Mutations in a minibinder against a Magnoliopsida AAA-type ATPase protein

The target is an ATPase AAA-type core domain-containing protein from Magnoliopsida.

Target sequence: MIESFFDGNQVEILETHVDPITLLSGPPCCGKTSLLFQFAYNCASQSNANVVFMCNRSRLQSKRPYLSQSIDPSSHVFKLIQMKYVEDDEEIKKYFAAFHQHDKIPTAVVVDDFGDLFDDRTCQERYTNPRGRDLAMVRTLALCYNAITHANKKSPCKLLLSDTHLGNSTRLLYIYKRWISSIFTVKGDGPGSFLLRNKNYSRSCGLGKTRIAKYSIALKDLVFEGITDDNEQ

Starting binder sequence: NDLIEYLESFISLFKRLLEFFEELIEYYFNDDDDDFFGDDDDDDDDDDSREELMEEFVEDFVEFVIEVAEEYAR

This is the structural model for those sequences.
């Protein structure tokens, strides 16, 4: 799973069992959108099937995501990545409520800045208390979980969500962990350098070890630097 | 058949949501580690607040079911 965020030519896939729903959580400006694009590219390339990439148009234009240097920008794989621009949580809800009506089930759905979809609108329209965002997020995650679980009965379908945190840990973890068992977190490791760690609440490899990927954002490229074992716990 | 199975999955979804709403309410009200009032009657205020929040969850749940059913039918 951690390998799915990087160029498949540079990283050997070692895991045989992968949770279908994943969260990527990290601080601002850590390359989350770039990791999501690489994930989408890898899913489309490996399956030769469509991937849906959901994002806010204005936020995407301001970020300029990067891919691995070895990936050909003219690759036909990019034709398999369908961009879907969304403004709020209601559009996510509509997409997944009607997921059964798609002619072809995508091999993956990626939602960039998922948590941001709940910050402005839901609290103002639905609730008189400060918990309105929490309720909207719970409903949406449950709907996503149901749609993806149902789709996987027929063909492999993955969901990857991203969210930004400002502290040292995933925001609203008590909500996310109820619906998502595979959670990746990013931590800074010097200027432009980052560590990606899996906090999987399902058993991953049985050795009690977690894996850490190091990457950087340099000169408009996503640069994979290696994977190590984390033996500290 | 696939449509019927997807419809049946919504029943399971709604059951899971109701279960989690109960967990979430417990999360909001069990994070109290001191007796702030210092008197014997502070538990009654917590019960009223729990009931009000549960009523809001139920109203939201009904609206959610209606919205999902509308999208499903499109």
């Amino acid at each position: 799973m951690i390998e799915s965020f990087f160029d498949g030519n540079q990283v050997e896939i070692l895991e045989t069992h992968v949770d279908p729903i994943t969260l990527l959580s990290g601080p601002p400006c850590c390359g989350k959108t770039s990791l999501l694009f690489q994930f989408a590219y890898n899913c489309a390339s490996q399956s030769n099937a469509n991937v849906v990439f959901m994002c806010n148009r204005s936020r995407l234009q301001s970020k300029r995501p990067y891919l691995s240097q070895s990936i050909d920008p003219s690759s036909h794989v990019f034709k398999l990545i369908q961009m879907k621009y969304v403004e709020d949580d209601e559009e996510i809800k509509k997409y997944f409520a009607a997921f059964h009506q798609h002619d072809k089930i995508p091999t993956a759905v990626v939602v960039d800045d998922f948590g941001d979809l709940f910050d402005d609108r839901t609290c103002q329209e639905r609730y008189t208390n400060p918990r309105g965002r929490d309720l909207a997020m719970v409903r949406t995650l449950a709907l996503c979980y149901n749609a993806i679980t149902h789709a996987n009965k027929k063909s492999p379908c993955k969901l990857l969500l991203s969210d930004t945190h400002l502290g040292n840990s995933t925001r609203l973890l008590y909500i996310y962990k109820r619906w998502i068992s595979s959670i990746f977190t990013v931590k800074g490791d010097g200027p432009g350098s980052f560590l990606l760690r899996n906090k999987n609440y399902s058993r991953s490899c049985g050795l009690g070890k977690t894996r850490i990927a190091k990457y950087s954002i340099a000169l408009k490229d996503l640069v994979f630097e290696g994977i190590t074992d984390d033996n500290e716990q | 058949n696939d449509l019927i199975e997807y419809l049946e999955s919504f029943i399971s979804l709604f059951k899971r949501l109701l279960e989690f709403f109960e967990e979430l309410i417990e999360y909001y009200f069990n994070d109290d580690d001191d007796d702030f009032f210092g008197d014997d009657d502070d538990d009654d205020d917590d019960d009223d607040s729990r009931e009000e929040l549960m009523e809001e969850f139920v109203e939201d749940f009904v609206e959610f079911v209606i919205e999902v059913a509308e999208e499903y039918a499109r």

Nothing here is measured in a laboratory: the structures are computed, and every effect is judged from the predicted interface.

1. With the starting binder as the baseline, helix 1 receives two mutations, phenylalanine 20 to leucine and tyrosine 28 to leucine. Phe20 lies against target Val138, Ile175, Arg178 and Trp179, while Tyr28 touches target Arg131 and hydrogen-bonds to Asp134. The design ranks lower and cannot be placed reliably on the target. Lost aromatic surface, the missing hydroxyl or both may be responsible.

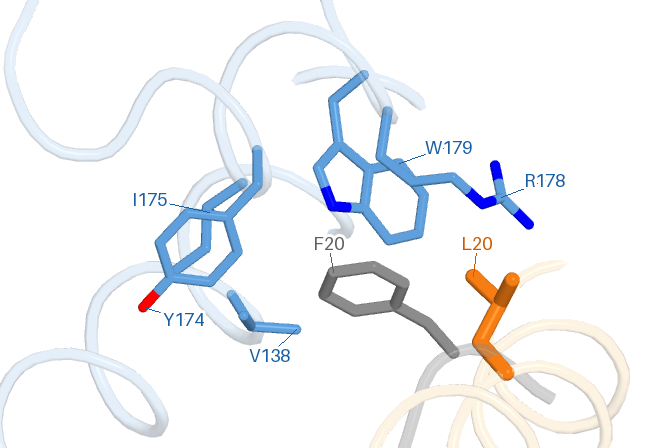
Phenylalanine 20 to leucine, overlaid on the baseline pose, with the old side chain gray, the new one orange and target residues, including Val138, Arg178 and Trp179, blue. These views use one predicted model apiece and draw its polar contacts as dashes; the text goes by what most predictions agree on, which may be fewer bonds.

2. Leucine 53 to phenylalanine alters a helix 2 residue that only grazes target Asn129. Predicted affinity rises, and this design becomes the baseline. Phe53 rests against target Arg131 and Leu135. The larger ring probably covers surface that leucine cannot reach, outweighing the loss of binder Asp60's polar links to target Tyr127 and Arg139.

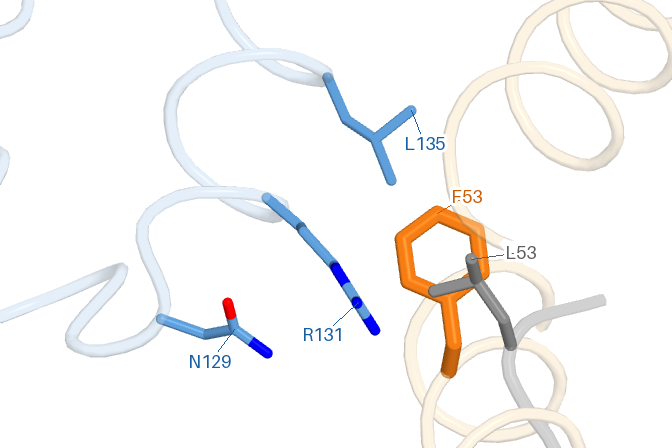
Leucine 53 to phenylalanine, beside target Asn129, Arg131 and Leu135.

3. Tyrosine 6 to arginine replaces a helix 1 residue that hydrogen-bonds to the target's Phe96 backbone and contacts His100, Ala147 and His150. The mutation is predicted to be harmful. Of those partners, Arg6 retains only His100, suggesting that a flexible, charged chain fits this site less well than a hydroxyl-bearing ring.

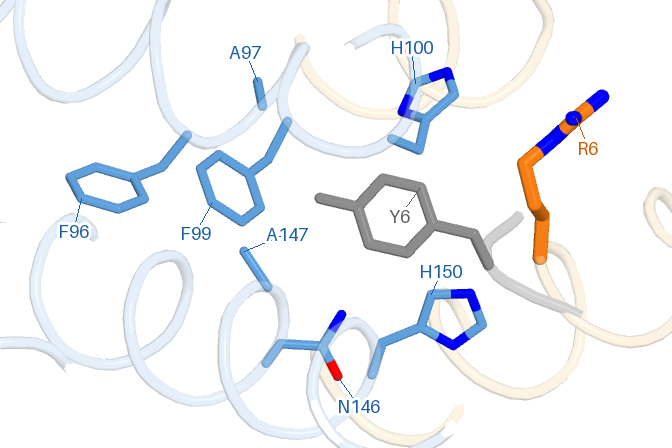
Tyrosine 6 to arginine, among target Phe96, His100, Ala147 and His150.

4. Phenylalanine 10 to aspartate in helix 1 accompanies glutamate 56 to histidine in helix 2. Phe10 contacts target Leu143, and Glu56 brushes target Asn129. The design underperforms severely in silico, with no dependable binding geometry. Placing a carboxylate against leucine is a likely cost, although the two mutations are not separated.

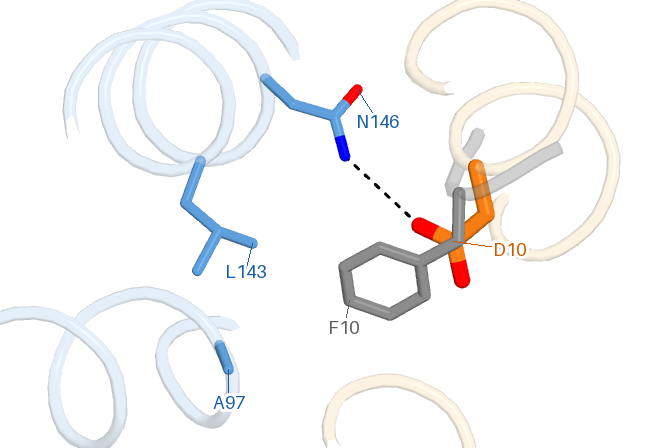
Phenylalanine 10 to aspartate, near target Ala97, Leu143 and Asn146.

5. Tyrosine 6 to phenylalanine is paired with glutamate 71 to lysine in helix 2. Tyr6 bonds to the target's Phe96 backbone; Glu71 touches target Lys94 and Ala97 and bonds through its backbone to Gln101. Predicted affinity falls sharply, and the binder's position is uncertain. Phenylalanine lacks the bonding hydroxyl, and Lys71 may repel target Lys94, so either could contribute.

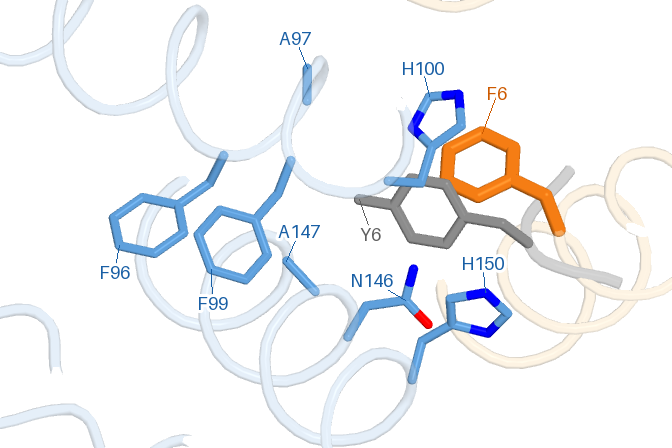
Tyrosine 6 to phenylalanine, with target Phe96, His100 and His150.

6. This design combines glutamate 5 to lysine in helix 1 with tyrosine 72 to asparagine in helix 2. Glu5 skims target His150; Tyr72 leans on target His100 and makes backbone hydrogen bonds to it and Gln101. The pair is predicted to be neutral and is not retained. Asn72 bonds to target His100, Gln101 and the Ala97 backbone, perhaps offsetting losses elsewhere, including binder Tyr6's bond to target Phe96.

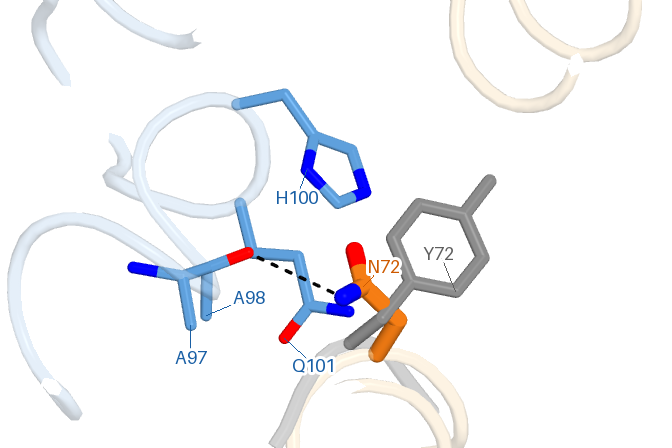
Tyrosine 72 to asparagine, beside target Ala97, His100 and Gln101.

7. The mutations are leucine 3 to valine, tyrosine 6 to phenylalanine and phenylalanine 36 to tyrosine. Leu3 and Tyr6, in helix 1, both touch target His100, while loop residue Phe36 has no stable target partner. The design ranks lower, without a trustworthy arrangement of the complex. As in design 5, removal of the Tyr6 hydroxyl is a plausible but unisolated cause.

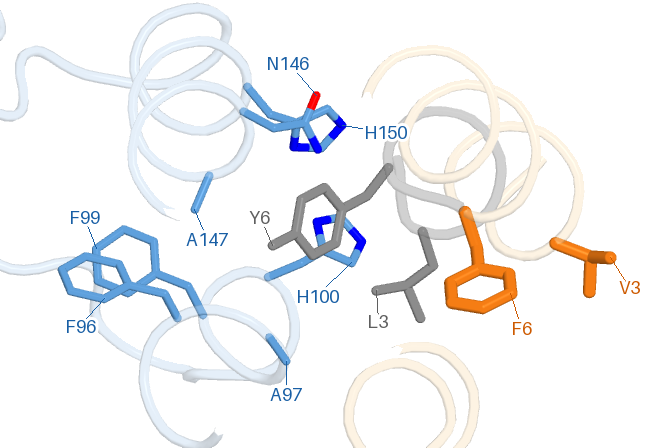
Tyrosine 6 to phenylalanine and leucine 3 to valine, near target Phe96, His100 and His150.

8. Helix 1 takes leucine 17 to tyrosine and phenylalanine 20 to aspartate. Both original residues contact target Val138 and Trp179, with Leu17 also reaching Ala142 and Phe20 reaching Arg178. The combination is predicted to be strongly deleterious. No reliable contacts emerge, but a charge and a bulkier polar ring probably suit this largely nonpolar patch poorly.

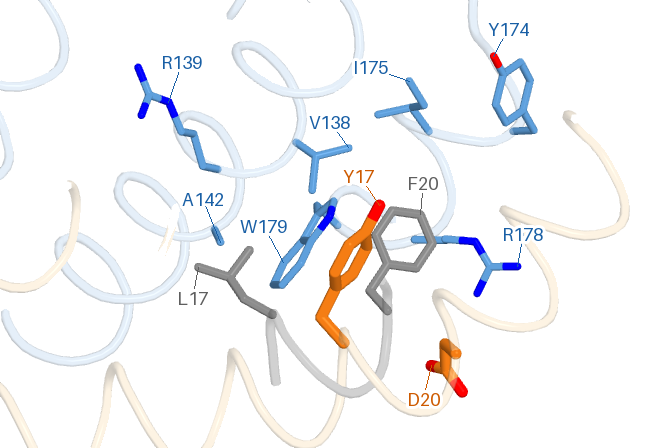
Leucine 17 to tyrosine and phenylalanine 20 to aspartate, with target Val138, Ala142, Arg178 and Trp179.

9. Leucine 3 to lysine, phenylalanine 64 to tyrosine and tyrosine 72 to asparagine are made together. Leu3 and Tyr72 touch target His100; Phe64, in helix 2, lies against target Lys93 and Arg139. The design underperforms in silico. All three positions keep these contacts, and Tyr64 and Asn72 add bonds to the target backbone at Arg139 and Ala97, respectively. Binder Glu71 loses its bond to target Gln101, but the contacts do not clearly explain the decline.

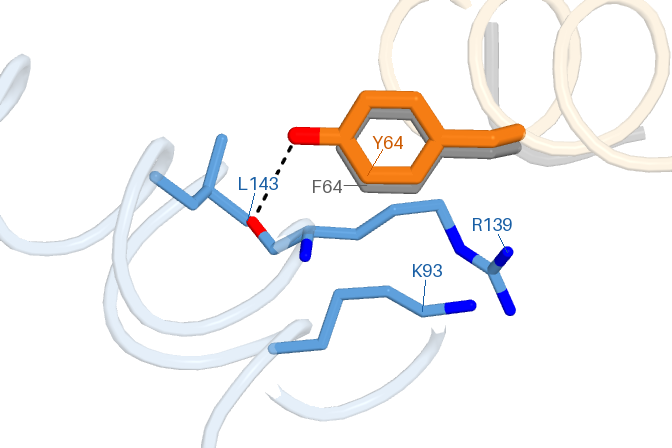
Phenylalanine 64 to tyrosine, beside target Lys93, Arg139 and Leu143.

10. Serine 9 to methionine in helix 1 joins glutamate 67 to proline in helix 2. Ser9 hydrogen-bonds to target Asn146, and Glu67 forms a salt bridge with target Lys93, close to the like-charged Glu90. Predicted affinity falls. Met9 reaches target His100 and His150 and bonds to Asn146 through its backbone, whereas Pro67 makes no lasting contact. The lost salt bridge and proline's tendency to disrupt helices may outweigh the added packing.

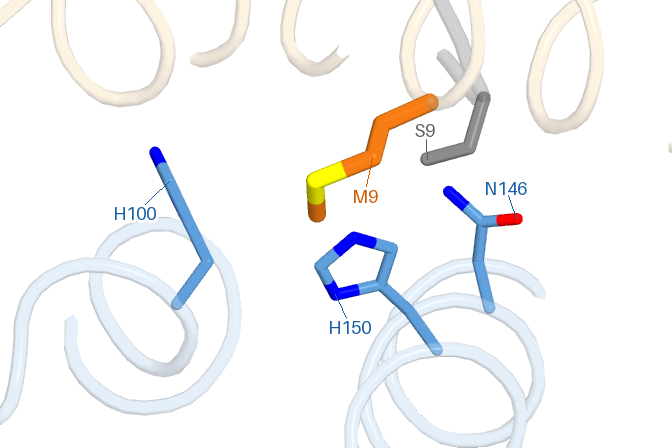
Serine 9 to methionine, near target His100, Asn146 and His150.

11. Phenylalanine 29 to tyrosine in helix 1 comes with phenylalanine 64 to histidine. Phe29 contacts target Arg131, and Phe64 contacts target Lys93 and Arg139. This design ranks far lower, and its placement is unresolved. Both new rings are more polar and may pack less favorably along the hydrocarbon portions of lysine and arginine.

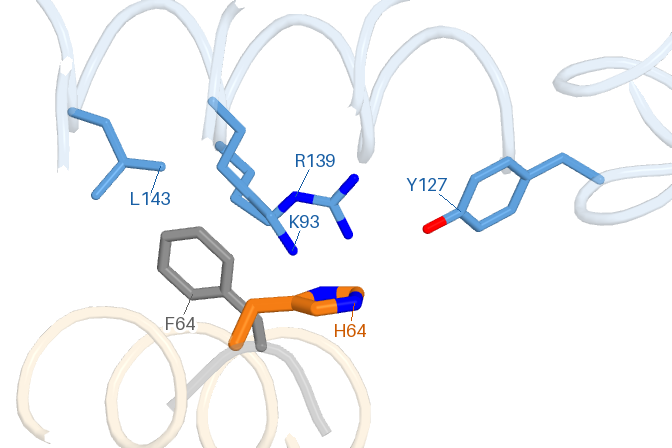
Phenylalanine 64 to histidine, among target Lys93, Tyr127, Arg139 and Leu143.

12. Glutamate 23 to lysine, phenylalanine 29 to serine and phenylalanine 64 to tyrosine are combined. Glu23, in helix 1, lightly touches target Arg178; the two rings rest on target Arg131 and on Lys93 and Arg139, respectively. The set is predicted to be very harmful and yields no well-defined complex. Repulsion between binder Lys23 and target Arg178, or loss of the Phe29 ring, could contribute.

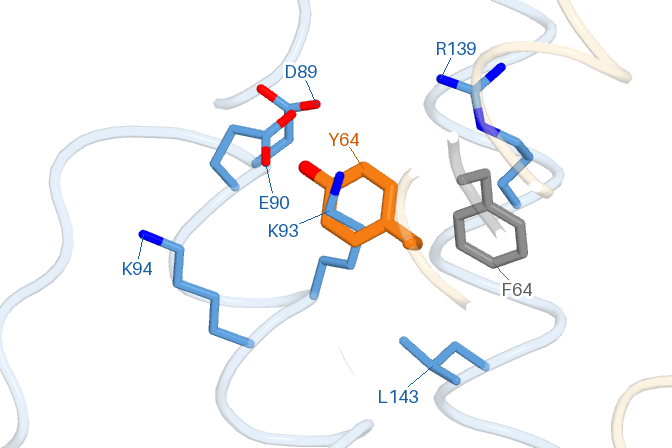
Phenylalanine 64 to tyrosine, overlaid on the baseline pose, with target Lys93, Arg139 and Leu143.

13. The mutations are glutamate 8 to alanine in helix 1, phenylalanine 36 to leucine in the loop and tyrosine 72 to alanine. Only Tyr72 consistently contacts the target, at His100 and Gln101. The design outperforms the baseline in silico and replaces it. Ala72 keeps both backbone hydrogen bonds, so the ring appears dispensable. Binder Val68 gains contact with target Lys93, and binder Arg74 bonds through its backbone to target Gln101. The helix end may settle closer, though no single mutation can be credited.

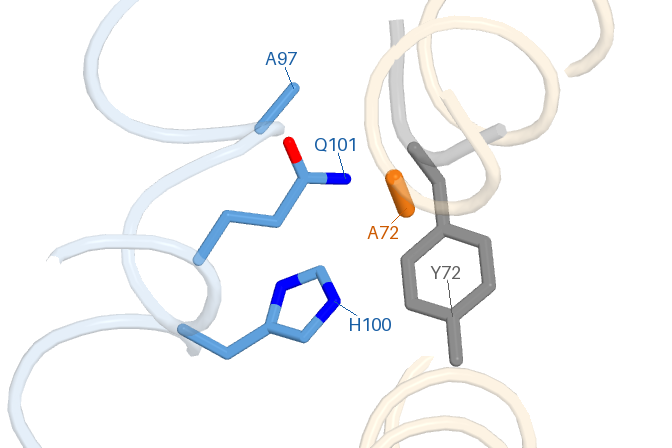
Tyrosine 72 to alanine, beside target Ala97, His100 and Gln101.

14. Serine 9 to threonine and arginine 16 to asparagine both alter helix 1. Ser9 bonds to target Asn146; Arg16 touches target Trp179 near the positively charged Arg178. The pair is predicted to be beneficial and is carried forward. Thr9 preserves the bond and adds contact with target His150, Asn16 still touches target Trp179, and binder Glu5 gains a salt bridge to target Lys154. The extra methyl group, relief of charge repulsion or both may account for the gain.

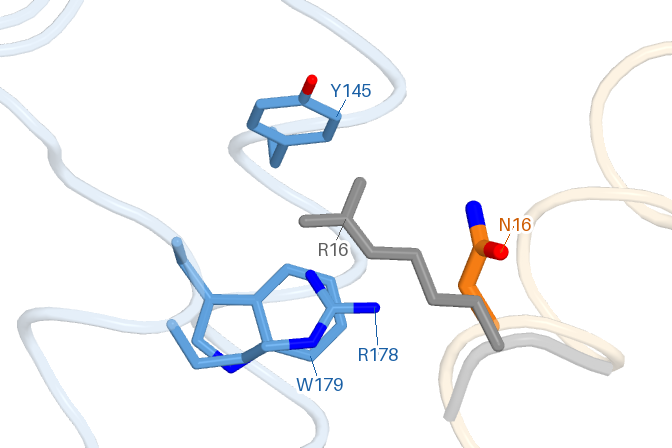
Arginine 16 to asparagine, near target Tyr145, Arg178 and Trp179.

15. Helix 1 receives glutamate 5 to aspartate, asparagine 16 to alanine and leucine 17 to tyrosine. Glu5 pairs with target Lys154, Asn16 touches target Trp179, and Leu17 meets target Val138 and Arg139. Predicted affinity falls steeply. Asp5 contacts target His150 instead, Ala16 merely grazes target Arg178, and Tyr17 retains only target Val138. Binder Phe20 also loses target Trp179, suggesting that disturbed nonpolar packing compounds the missing salt bridge.

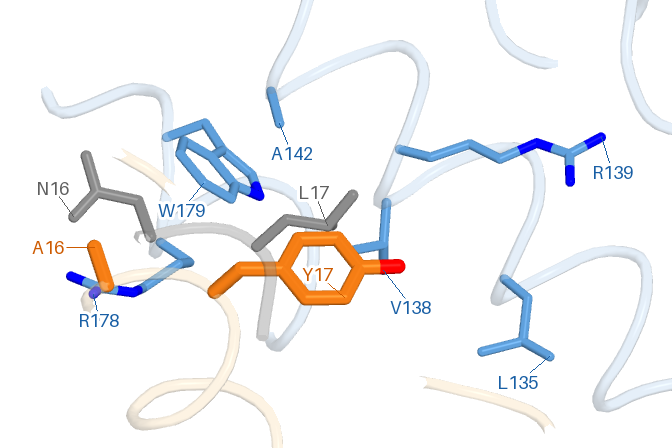
Leucine 17 to tyrosine and asparagine 16 to alanine, with target Val138, Arg139, Arg178 and Trp179.

16. Leucine 3, glutamate 5 and phenylalanine 29, which contact target His100, Lys154 and Arg131 respectively, are each mutated to isoleucine. The design ranks much lower. Ile3 keeps its partner, Ile5 trades the salt bridge for contact with target His150, and Ile29 has no persistent contact. Binder Leu13 and Leu17 also lose packing, so three beta-branched residues may shift how helix 1 sits.

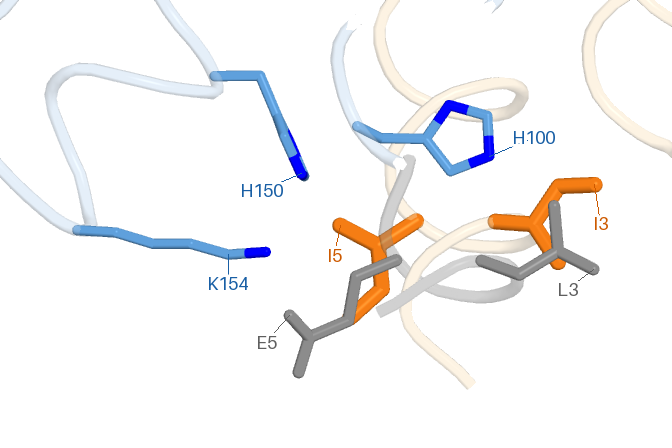
Glutamate 5 to isoleucine and leucine 3 to isoleucine, near target His100, His150 and Lys154.

17. Glutamate 5 to tryptophan accompanies phenylalanine 57 to tyrosine in helix 2. Glu5 pairs with target Lys154, and Phe57 touches target Leu135. In silico, the design underperforms by a wide margin. Trp5 lies on target His150, while Tyr57 keeps its partner and adds target Tyr127. The salt bridge is again missing and may matter, although the contacts do not fully explain so large a decline.

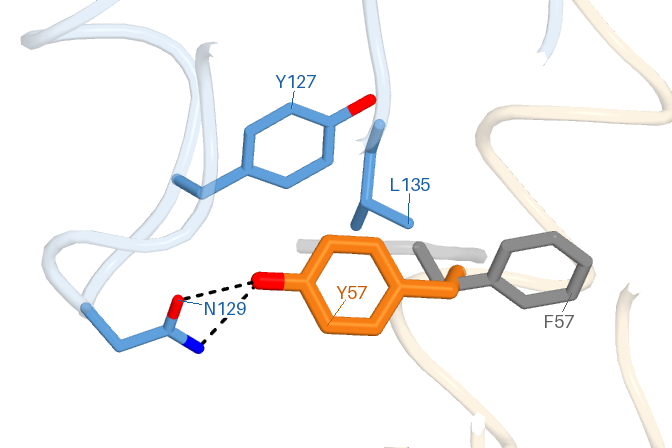
Phenylalanine 57 to tyrosine, beside target Tyr127, Asn129 and Leu135.

18. Phenylalanine 21 to leucine in helix 1 is paired with alanine 69 to valine in helix 2. Phe21 contacts target Leu135, while Ala69 has no regular target partner. The pair is predicted to be helpful and is retained. Leu21 touches target Leu135 and Val138, and Val69 stays without a partner. Binder Leu24 gains target Leu135 and Ile175, and binder Phe53 gains target Asn129. The smaller leucine may let its neighbors approach, though an indirect effect of Val69 is also possible.

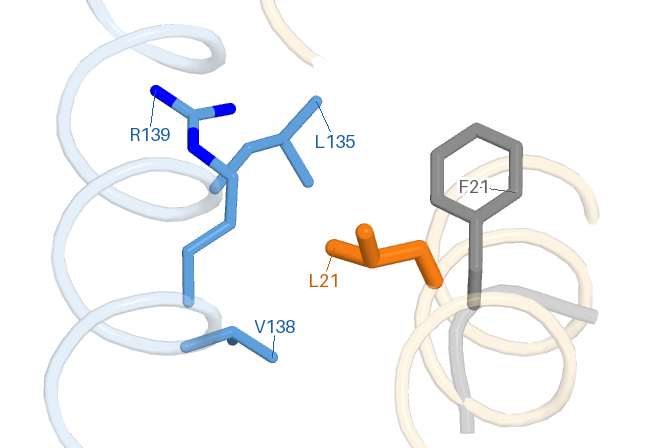
Phenylalanine 21 to leucine, near target Leu135, Val138 and Arg139.

Design 18 is the best overall, carrying the mutations of designs 2, 13, 14 and 18. It ranks far higher than the starting binder, and its interface is predicted with confidence.

Final binder sequence: NDLIEYLATFISLFKNLLEFLEELIEYYFNDDDDDLFGDDDDDDDDDDSREEFMEEFVEDFVEFVIEVVEEAAR

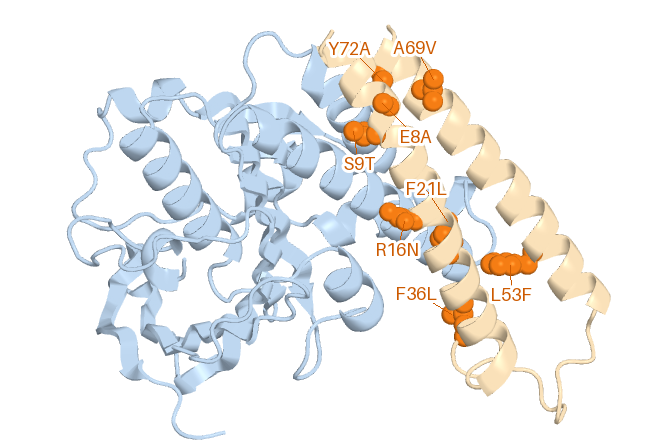
The final complex, with the target pale blue, the binder pale orange and side chains that differ from the start shown as orange spheres.

The predictions favor a nonpolar helix 1 face, with binder Leu13, Leu17, Phe20, Leu21 and Leu24 covering the target surface around Leu135, Val138, Ala142 and Trp179. They also favor aromatic rings against the target's long basic side chains: binder Tyr28 and Phe53 at Arg131, and binder Phe64 at Lys93 and Arg139. Phe53 is the only gain isolated by a single mutation.

Around this core, the favored polar contacts are binder Tyr6 to the target's Phe96 backbone, a small hydroxyl residue at binder position 9 to target Asn146, binder Asp2 and Glu5 to target Lys154, and binder Glu67 to target Lys93. Binder position 72 can be small because it bonds through its backbone, and a neutral residue at position 16 appears to suit nearby target Arg178.

The predictions disfavor arginine at binder position 6. On the less certain evidence of combined mutations, they also argue against removing the Tyr6 hydroxyl, aspartate at positions 10 or 20, tyrosine at 17, replacing Phe29, more polar rings at 64, proline at 67, and lysines facing the target's positive charges.